Designing a minibinder for an Anaeromyxobacter PilZ domain protein

A phenylalanine in a loop, flanked by serine and glutamine, is the most distinctive residue at this site on a PilZ domain-containing protein from Anaeromyxobacter. The site also includes a short helical stretch and a strand.

The target sequence: MLYGRRGAGGLHSVSVNVEPGQYLAGWRPEAGQLFVPALSDSRVGDRVAVRIGIYGQAIRATLYGKVAMVRRMGRPALPPGVDLALDRASLPAAGFLATAARGEPVSFQERAPRFPCDLPLRVEHGGGAFDTSALNVSDGGCAVRWPGQLPLVGDLVLLRLGRGVFAPAARAVVCWNQPGGAVERTAGLRLVLEGRAGRAWRGVVAGVARAGRRPA

The starting binder, 65 residues long: MLLVFEFDRELVKFDSANREFFIRVVRSAYRYQNGPDADPEDFVRQMLDLVDHSDPEFIKLYVFL

Modelled complex:
Amino acid sequence: MLYGRRGAGGLHSVSVNVEPGQYLAGWRPEAGQLFVPALSDSRVGDRVAVRIGIYGQAIRATLYGKVAMVRRMGRPALPPGVDLALDRASLPAAGFLATAARGEPVSFQERAPRFPCDLPLRVEHGGGAFDTSALNVSDGGCAVRWPGQLPLVGDLVLLRLGRGVFAPAARAVVCWNQPGGAVERTAGLRLVLEGRAGRAWRGVVAGVARAGRRPA
Amino acid sequence: MLLVFEFDRELVKFDSANREFFIRVVRSAYRYQNGPDADPEDFVRQMLDLVDHSDPEFIKLYVFL
């Protein structure tokens, strides 16, 4: 389908599979751009979602961006399609796919610094609450000790930045859990950092970072 | 920031190269989120159980940055 289905907010969408060489030839990480051999009937500035896979690979990812350039007429080595200026949030996934396309061992190399700590927190989850502590913090998240039943990935929690009931609170999403064994159970949280909660969290992270000698 | 990767469940279940690739990705994502010294093997086992014993066409892996 040359035309994507328009969703809420005017987003065009398309699914494509490409050969590894096609992906790599179109990937320009320094510019944050990816060539996609589809959507050649679109316009510069159109917002798009591309669900992209690489032939022979099980992995797929959805990448978001805007059309930066349209190639309406192709040639044998350069098919019709678009250059997408990818959203910042999509760049790690696009780079990950490039590593997969090269057949290289994949790893997540871009991460926010994590600072070890023993930061007291309160978690509200599933209608209950408990006091705990963060084992490490970063600009957008933390790993916390989790007594009792581990949360599911995707669960929403309320994270109070301190153990008092009046401590500033931030919403957070559980992004991973570590089932127990000989070691303590933990869960990773990604905070929704808006307004007062965001300012409070940034202050907490800065304080932990100053107390430490260097990030881990 | 949330990244969502999808894996073709049948390829991961029945194709050894894709299965090895899936395991490497899951390990890397786990260590990225928990630290380089975290032991990913229980999580890998859970994800493989989903691949082997569930029905969805795609298995989703969520990575928070």
């Amino acid at each position: 389908m040359l035309y994507g289905r328009r969703g809420a907010g005017g987003l065009h969408s398309v699914s494509v599979n490409v050969e590894p060489g096609q992906y790599l030839a179109g990937w320009r990480p320094e510019a944050g751009q990816l060539f996609v051999p589809a959507l050649s009937d679109s316009r510069v500035g159109d917002r798009v979602a591309v669900r992209i896979g690489i032939y022979g690979q099980a992995i797929r990812a959805t990448l978001y961006g805007k059309v930066a350039m349209v190639r309406r007429m192709g040639r044998p080595a350069l098919p019709p399609g678009v250059d997408l200026a990818l959203d910042r949030a999509s760049l790690p996934a696009a780079g990950f796919l490039a590593t997969a396309a090269r057949g290289e061992p994949v790893s997540f190399q871009e991460r926010a610094p994590r600072f070890p700590c023993d930061l007291p927190l309160r978690v509200e989850h599933g209608g209950g609450a408990f006091d705990t502590s963060a084992l490490n913090v970063s600009d957008g998240g933390c790993a916390v000790r989790w007594p009792g039943q581990l949360p599911l990935v995707g669960d929403l929690v309320l994270l109070r930045l301190g153990r008092g009931v009046f401590a500033p609170a931030a919403r957070a999403v559980v992004c991973w859990n570590q089932p127990g064994g000989a070691v303590e159970r933990t869960a990773g949280l990604r905070l929704v950092l808006e307004g007062r909660a965001g300012r409070a969290w940034r202050g907490v992270v800065a304080g932990v970072a100053r107390a430490g000698r260097r990030p881990a | 920031m949330l990244l969502v990767f999808e894996f073709d469940r049948e390829l991961v279940k029945f194709d050894s190269a894709n299965r090895e690739f899936f395991i490497r990705v899951v390990r890397s994502a786990y260590r990225y989120q928990n630290g380089p010294d975290a032991d990913p093997e229980d999580f890998v086992r859970q994800m493989l159980d989903l691949v082997d014993h569930s029905d969805p066409e795609f298995i989703k892996l969520y990575v928070f940055l």

All structures and effects below came from computation, and none was measured experimentally. Each variant was compared with the template, the best design up to that point. The starting template could not be placed on the target with confidence.

L11V+V25M changed the binder's first and second helices, where neither old residue had contacts that could be trusted. Predicted binding was weaker. The variant also lacked a reliable pose, so the comparison was uncertain and no contact explained it.

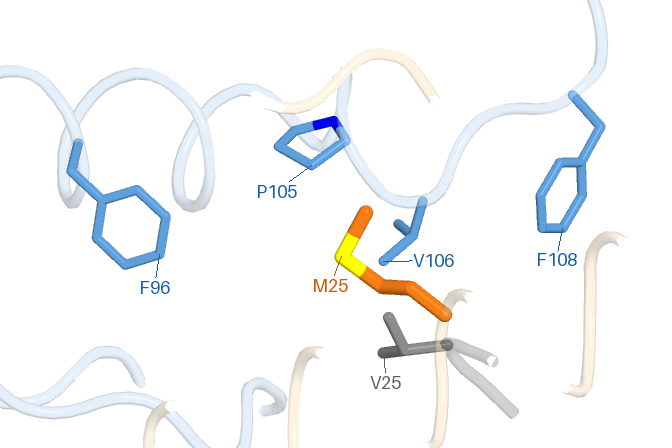
V25M near target Phe96, Pro105, Val106 and Phe108, with the old side chain gray, the new one orange and target residues blue. In every panel, a dashed line is a polar contact in that particular model; the discussion ignores those that don't recur across predictions.

F58Y added a hydroxyl to binder Phe58, a second-strand residue with no established contacts. The predicted effect was negative. With both poses in doubt, this said little about the position's chemistry.

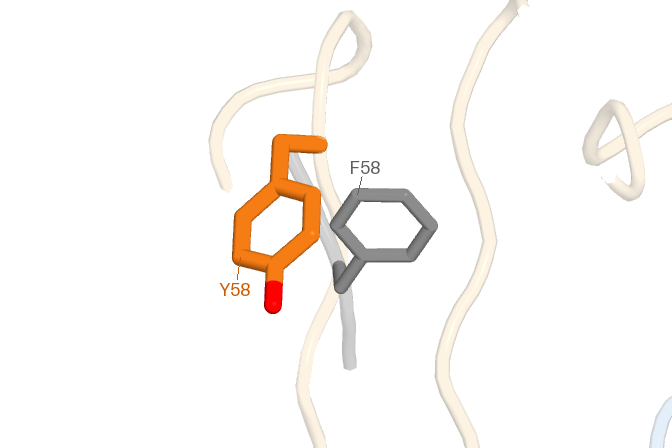
F58Y, with no target residue close enough to be drawn.

V25L lengthened binder Val25 in the second helix, whose partners were still undefined. The swap was computed to be favorable and entered the template. The binder now had a credible pose, with Leu25 against target Val106 and Phe108. Leucine probably reached this nonpolar pair better than valine. Methionine had not helped, but it had been tried only alongside another swap.

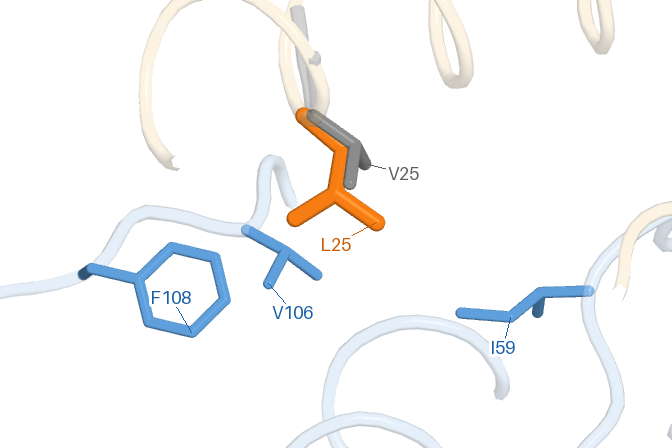
V25L with target Ile59, Val106 and Phe108.

N18L replaced binder Asn18 in the second helix, which hydrogen-bonded to the backbone of target Gly56 and Ala58 and lay against Gln57 and Ala58. Predicted binding was much weaker, and the pose became unreliable. Leucine is similar in size to asparagine, but its side chain cannot form hydrogen bonds, so it likely left the loop's polar backbone without a partner.

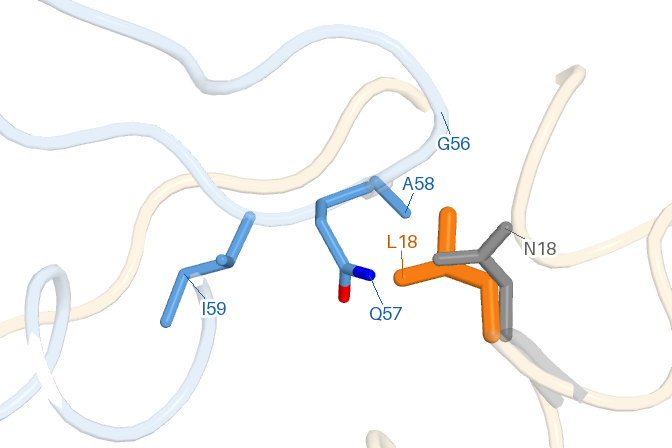
N18L with target Gly56, Gln57, Ala58 and Ile59.

S16P+N18Q changed the same asparagine along with binder Ser16, a second-helix residue with no persistent target contact. Predicted binding was stronger, and both swaps were carried forward. Gln18 kept the backbone hydrogen bonds and added one to target Gln57, while binder Pro36 met target Glu110. Pro16 stayed off the target, though proline can steady the start of a helix. Either swap could have supplied the gain.

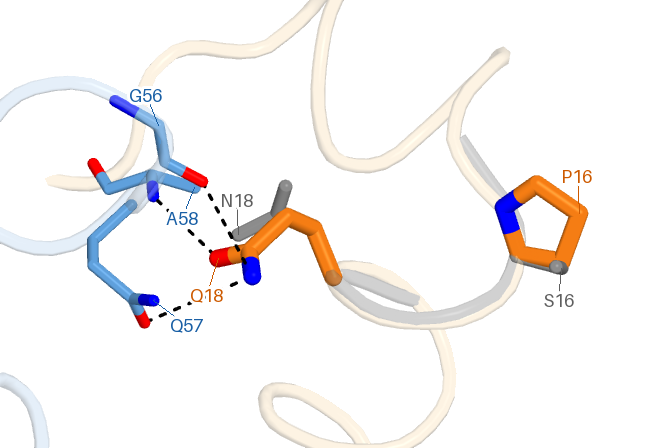
S16P+N18Q with target Gly56, Gln57 and Ala58.

F5H altered binder Phe5 in the first strand, which rested on target Ile59 and Phe96. The effect was computed to be strongly unfavorable. No dependable pose remained. Histidine retains a flat ring, but its polar nitrogens were probably costly to bury between two hydrophobic side chains.

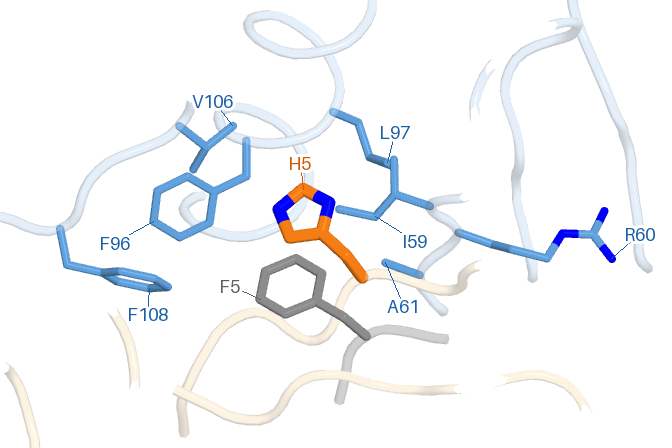
F5H with target Ile59, Ala61, Phe96 and Phe108 among its neighbours.

F5P+L11F changed that phenylalanine again, together with binder Leu11, which touched target Ala58 from the first helix. The pair had a negative predicted effect. Pro5 held target Ile59 but lost Phe96, while Phe11 spread across Gly56, Gln57 and Ala58. Binder Leu3 and Leu25 picked up target Phe108 and Phe96, respectively, but binder Phe7 and Phe21 lost Ala58 and Ala100. Proline lacks a backbone NH and may have disturbed the strand, although its share was not isolated.

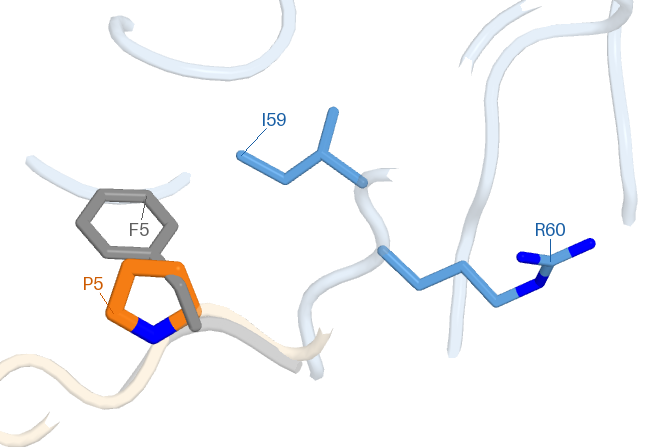
F5P with target Ile59 and Arg60.

N34H replaced binder Asn34, which lay against target Trp176 from the second helix. Here predicted binding was stronger, and His34 joined the template. It touched the same tryptophan, perhaps offering a broader face to the indole ring. Binder Phe5 also gained target Ala93, and binder Phe64 traded Arg190 for Val153, so the benefit may have been partly indirect.

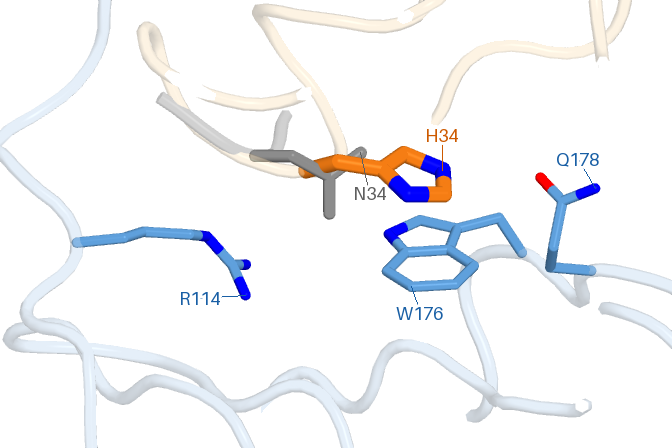
N34H with target Arg114, Trp176 and Gln178.

Y32R+F64M removed two aromatic rings from the binder. Tyr32 in the second helix lay against target Phe108, Gln109 and Arg111. Phe64 in the second strand touched target Val153 and Cys175 and made a backbone hydrogen bond to Arg111. The combination was computed to be unfavorable. Arg32 still met Phe108 and bonded to the Gln109 backbone, but it brought a positive charge close to Arg111. Met64 touched Cys175 and Arg190, without the backbone bond. New contacts from binder Gln46 and Tyr62 evidently did not compensate. Repulsion and the lost bond were both plausible causes.

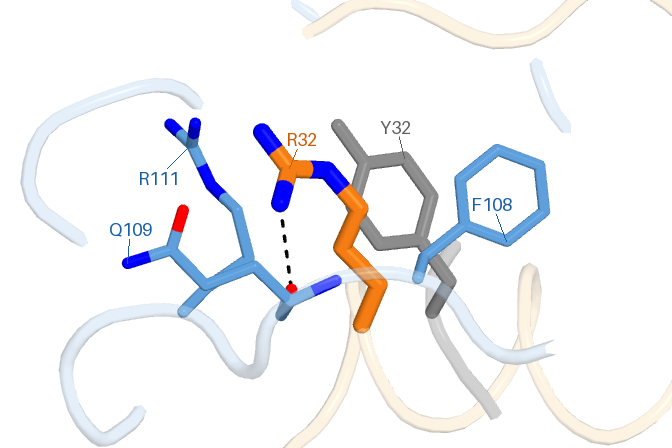
Y32R with target Phe108, Gln109 and Arg111.

F5L put an aliphatic side chain in place of binder Phe5, which by then touched target Ile59, Ala93 and Phe96. The predicted effect was positive, and the template took on Leu5. Leucine kept Ile59 and Ala93 but gave up Phe96. Along the same strand, binder Leu3 reached target Phe108, Glu6 hydrogen-bonded to Thr62, and Asp8 formed a salt bridge with Arg60. Further away, binder Gln33 lost a backbone bond to target Arg114, and Phe64 left Val153. A smaller side chain may have let the strand settle more closely, while avoiding histidine's polarity and proline's backbone constraint.

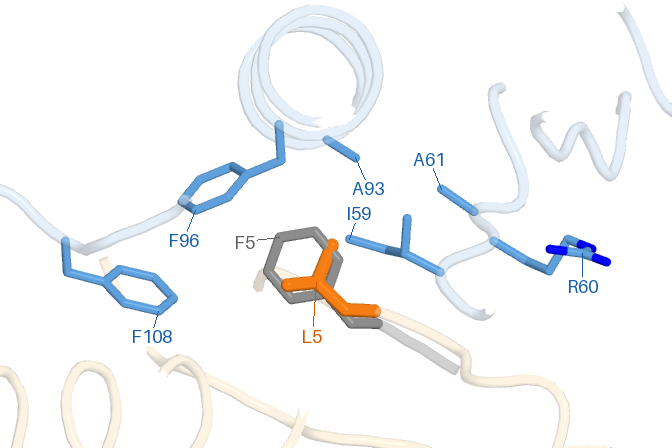
F5L with target Ile59, Arg60, Ala93 and Phe96 among its neighbours.

F21A+F64H replaced binder Phe21, which reached from the second helix to target Ile59, Ala100 and Val106, and binder Phe64, which touched Cys175. Predicted binding was stronger, so both swaps were kept. Neither new residue made a lasting target contact. The binder shifted, with Gln18 gaining a bond to the target's Gly56 backbone, Leu25 meeting Ser107, and Ser28 meeting Phe108. Removing bulk may have allowed the helix to seat better, but the two contributions could not be separated.

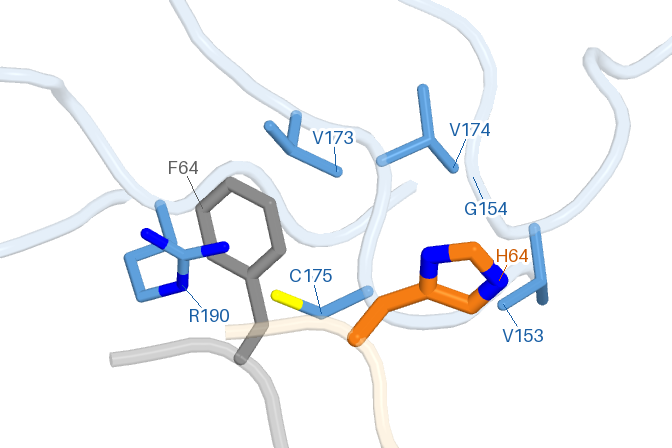
F64H with target Val153, Cys175 and Arg190 among its neighbours.

Q18N+A29I changed two residues of the binder's second helix. Gln18 bonded to the backbone of target Gly56 and Ala58 and touched Gln57, while Ala29 sat against Phe108. This variant was computed to be unfavorable. Both new residues kept the same partners, and the pose moved, bringing binder Phe7 onto target Ala58. The contacts did not explain the decline, though isoleucine might have crowded Phe108 or the shorter amide might have fitted less well.

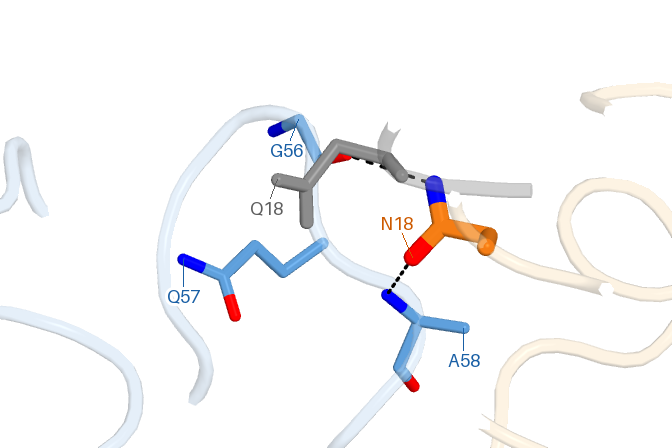
Q18N with target Gly56, Gln57 and Ala58.

E6R+I59Y changed one residue in each binder strand. Glu6 formed a salt bridge with target Arg51, paired backbone to backbone with Arg60, touched Ala61 and hydrogen-bonded to Thr62. The binder's own Ile59 had no regular target contact. The predicted effect was strongly negative, and the pose could no longer be trusted. Reversing the charge beside two target arginines was the likelier cause, although Tyr59 could also have upset the binder's fold.

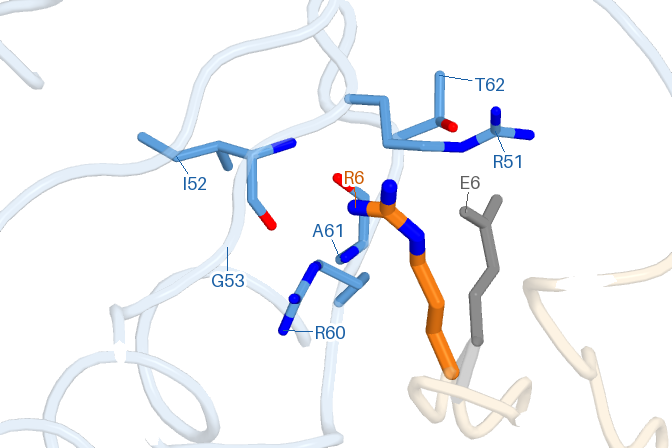
E6R with target Arg51, Arg60, Ala61 and Thr62 among its neighbours.

S28D placed an acid in the second helix, where binder Ser28 touched target Ser107 and Phe108 and bonded to the Phe108 backbone. Predicted binding was essentially unchanged, and the template kept serine. Asp28 preserved that bond and added others to Ser107 and Gln109. As the pose shifted, binder Tyr32 gained target Ala112 and Arg114, while Leu25 lost Ser107. The cost of taking a charged group out of water may have cancelled the extra bonds.

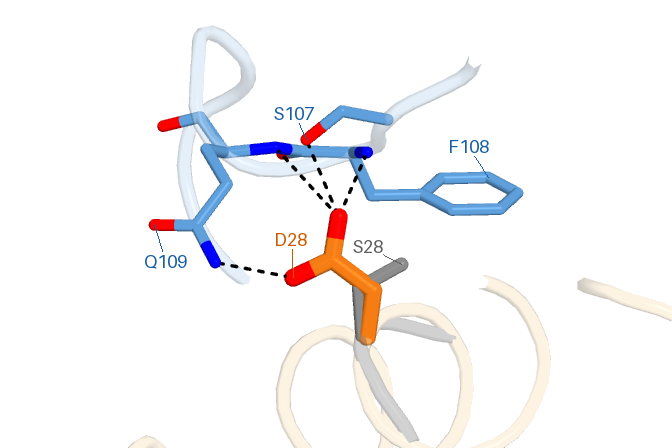
S28D with target Ser107, Phe108 and Gln109.

L3R+K60Y replaced binder Leu3, which nestled against target Pro92, Ala93, Phe96 and Phe108 from the first strand, and binder Lys60, which only grazed Tyr3, Gly4 and Arg5 from the second. The result was much weaker predicted binding. Arg3 bonded to the backbone of target Ala89 and kept Pro92 and Ala93, but lost both aromatic partners. Tyr60 merely brushed target Arg51. The pose shifted, pulling binder Met1 off Pro92 and Leu5 off Ile59. A charge in this hydrophobic patch was the probable problem, though it was not tested alone.

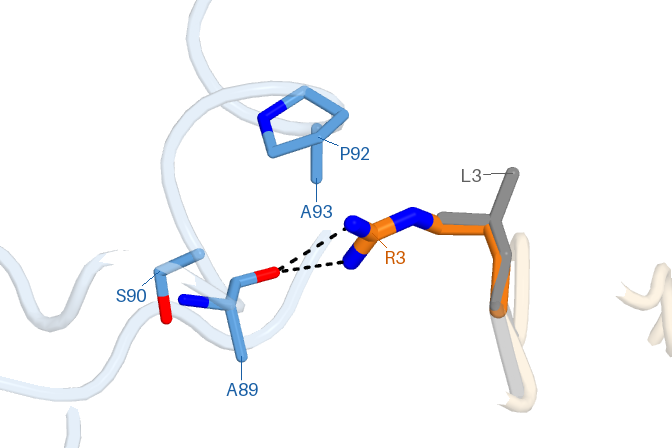
L3R with target Ala89, Ser90, Pro92 and Ala93.

The best design overall was the template produced by F21A+F64H, which carried F5L+S16P+N18Q+F21A+V25L+N34H+F64H relative to the start. Its predicted binding was much stronger than the starting binder's, and its interface was modelled with confidence.

Its sequence: MLLVLEFDRELVKFDPAQREAFIRLVRSAYRYQHGPDADPEDFVRQMLDLVDHSDPEFIKLYVHL

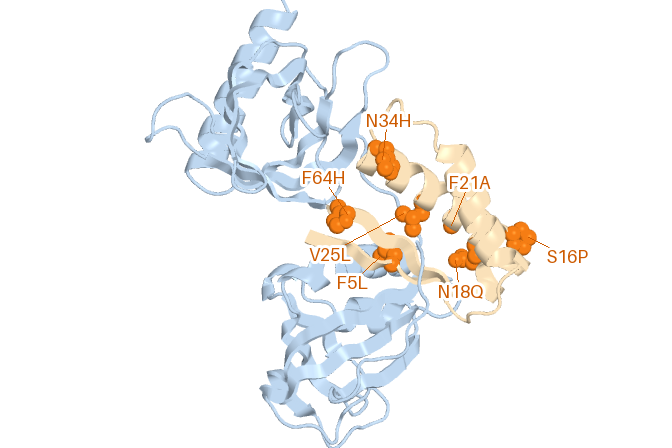
The final complex, with the target pale blue, the binder pale orange and side chains that differ from the start as orange spheres.

For this target, the predictions favored surrounding Phe108 with mostly nonpolar side chains, here binder Leu3, Leu25, Ala29, Tyr32, Val63 and Leu65. Binder Met1 and Leu3 extended that cover onto the target helix around Pro92, and leucine at binder position 5 suited target Ile59 better than phenylalanine did.

The predictions also favored polar partners along the edges. The binder's first strand paired with the target backbone at Ala58 and Arg60, with acids at positions 6 and 8 facing target Arg51 and Arg60. Position 18 needed an amide for the target's Gly56 to Ala58 loop, and position 28 accepted serine or aspartate for the Phe108 backbone. Histidine was preferred to asparagine at position 34, although it made no contact in the final model.

The clearest swaps to avoid were histidine at binder position 5 and leucine at 18. Arginine at 3, 6 or 32, proline at 5 and isoleucine at 29 also looked unfavorable, though each was seen only in a pair. The large rings at 21 and 64 were dispensable, so a residue's touching the target was not reason enough to keep it.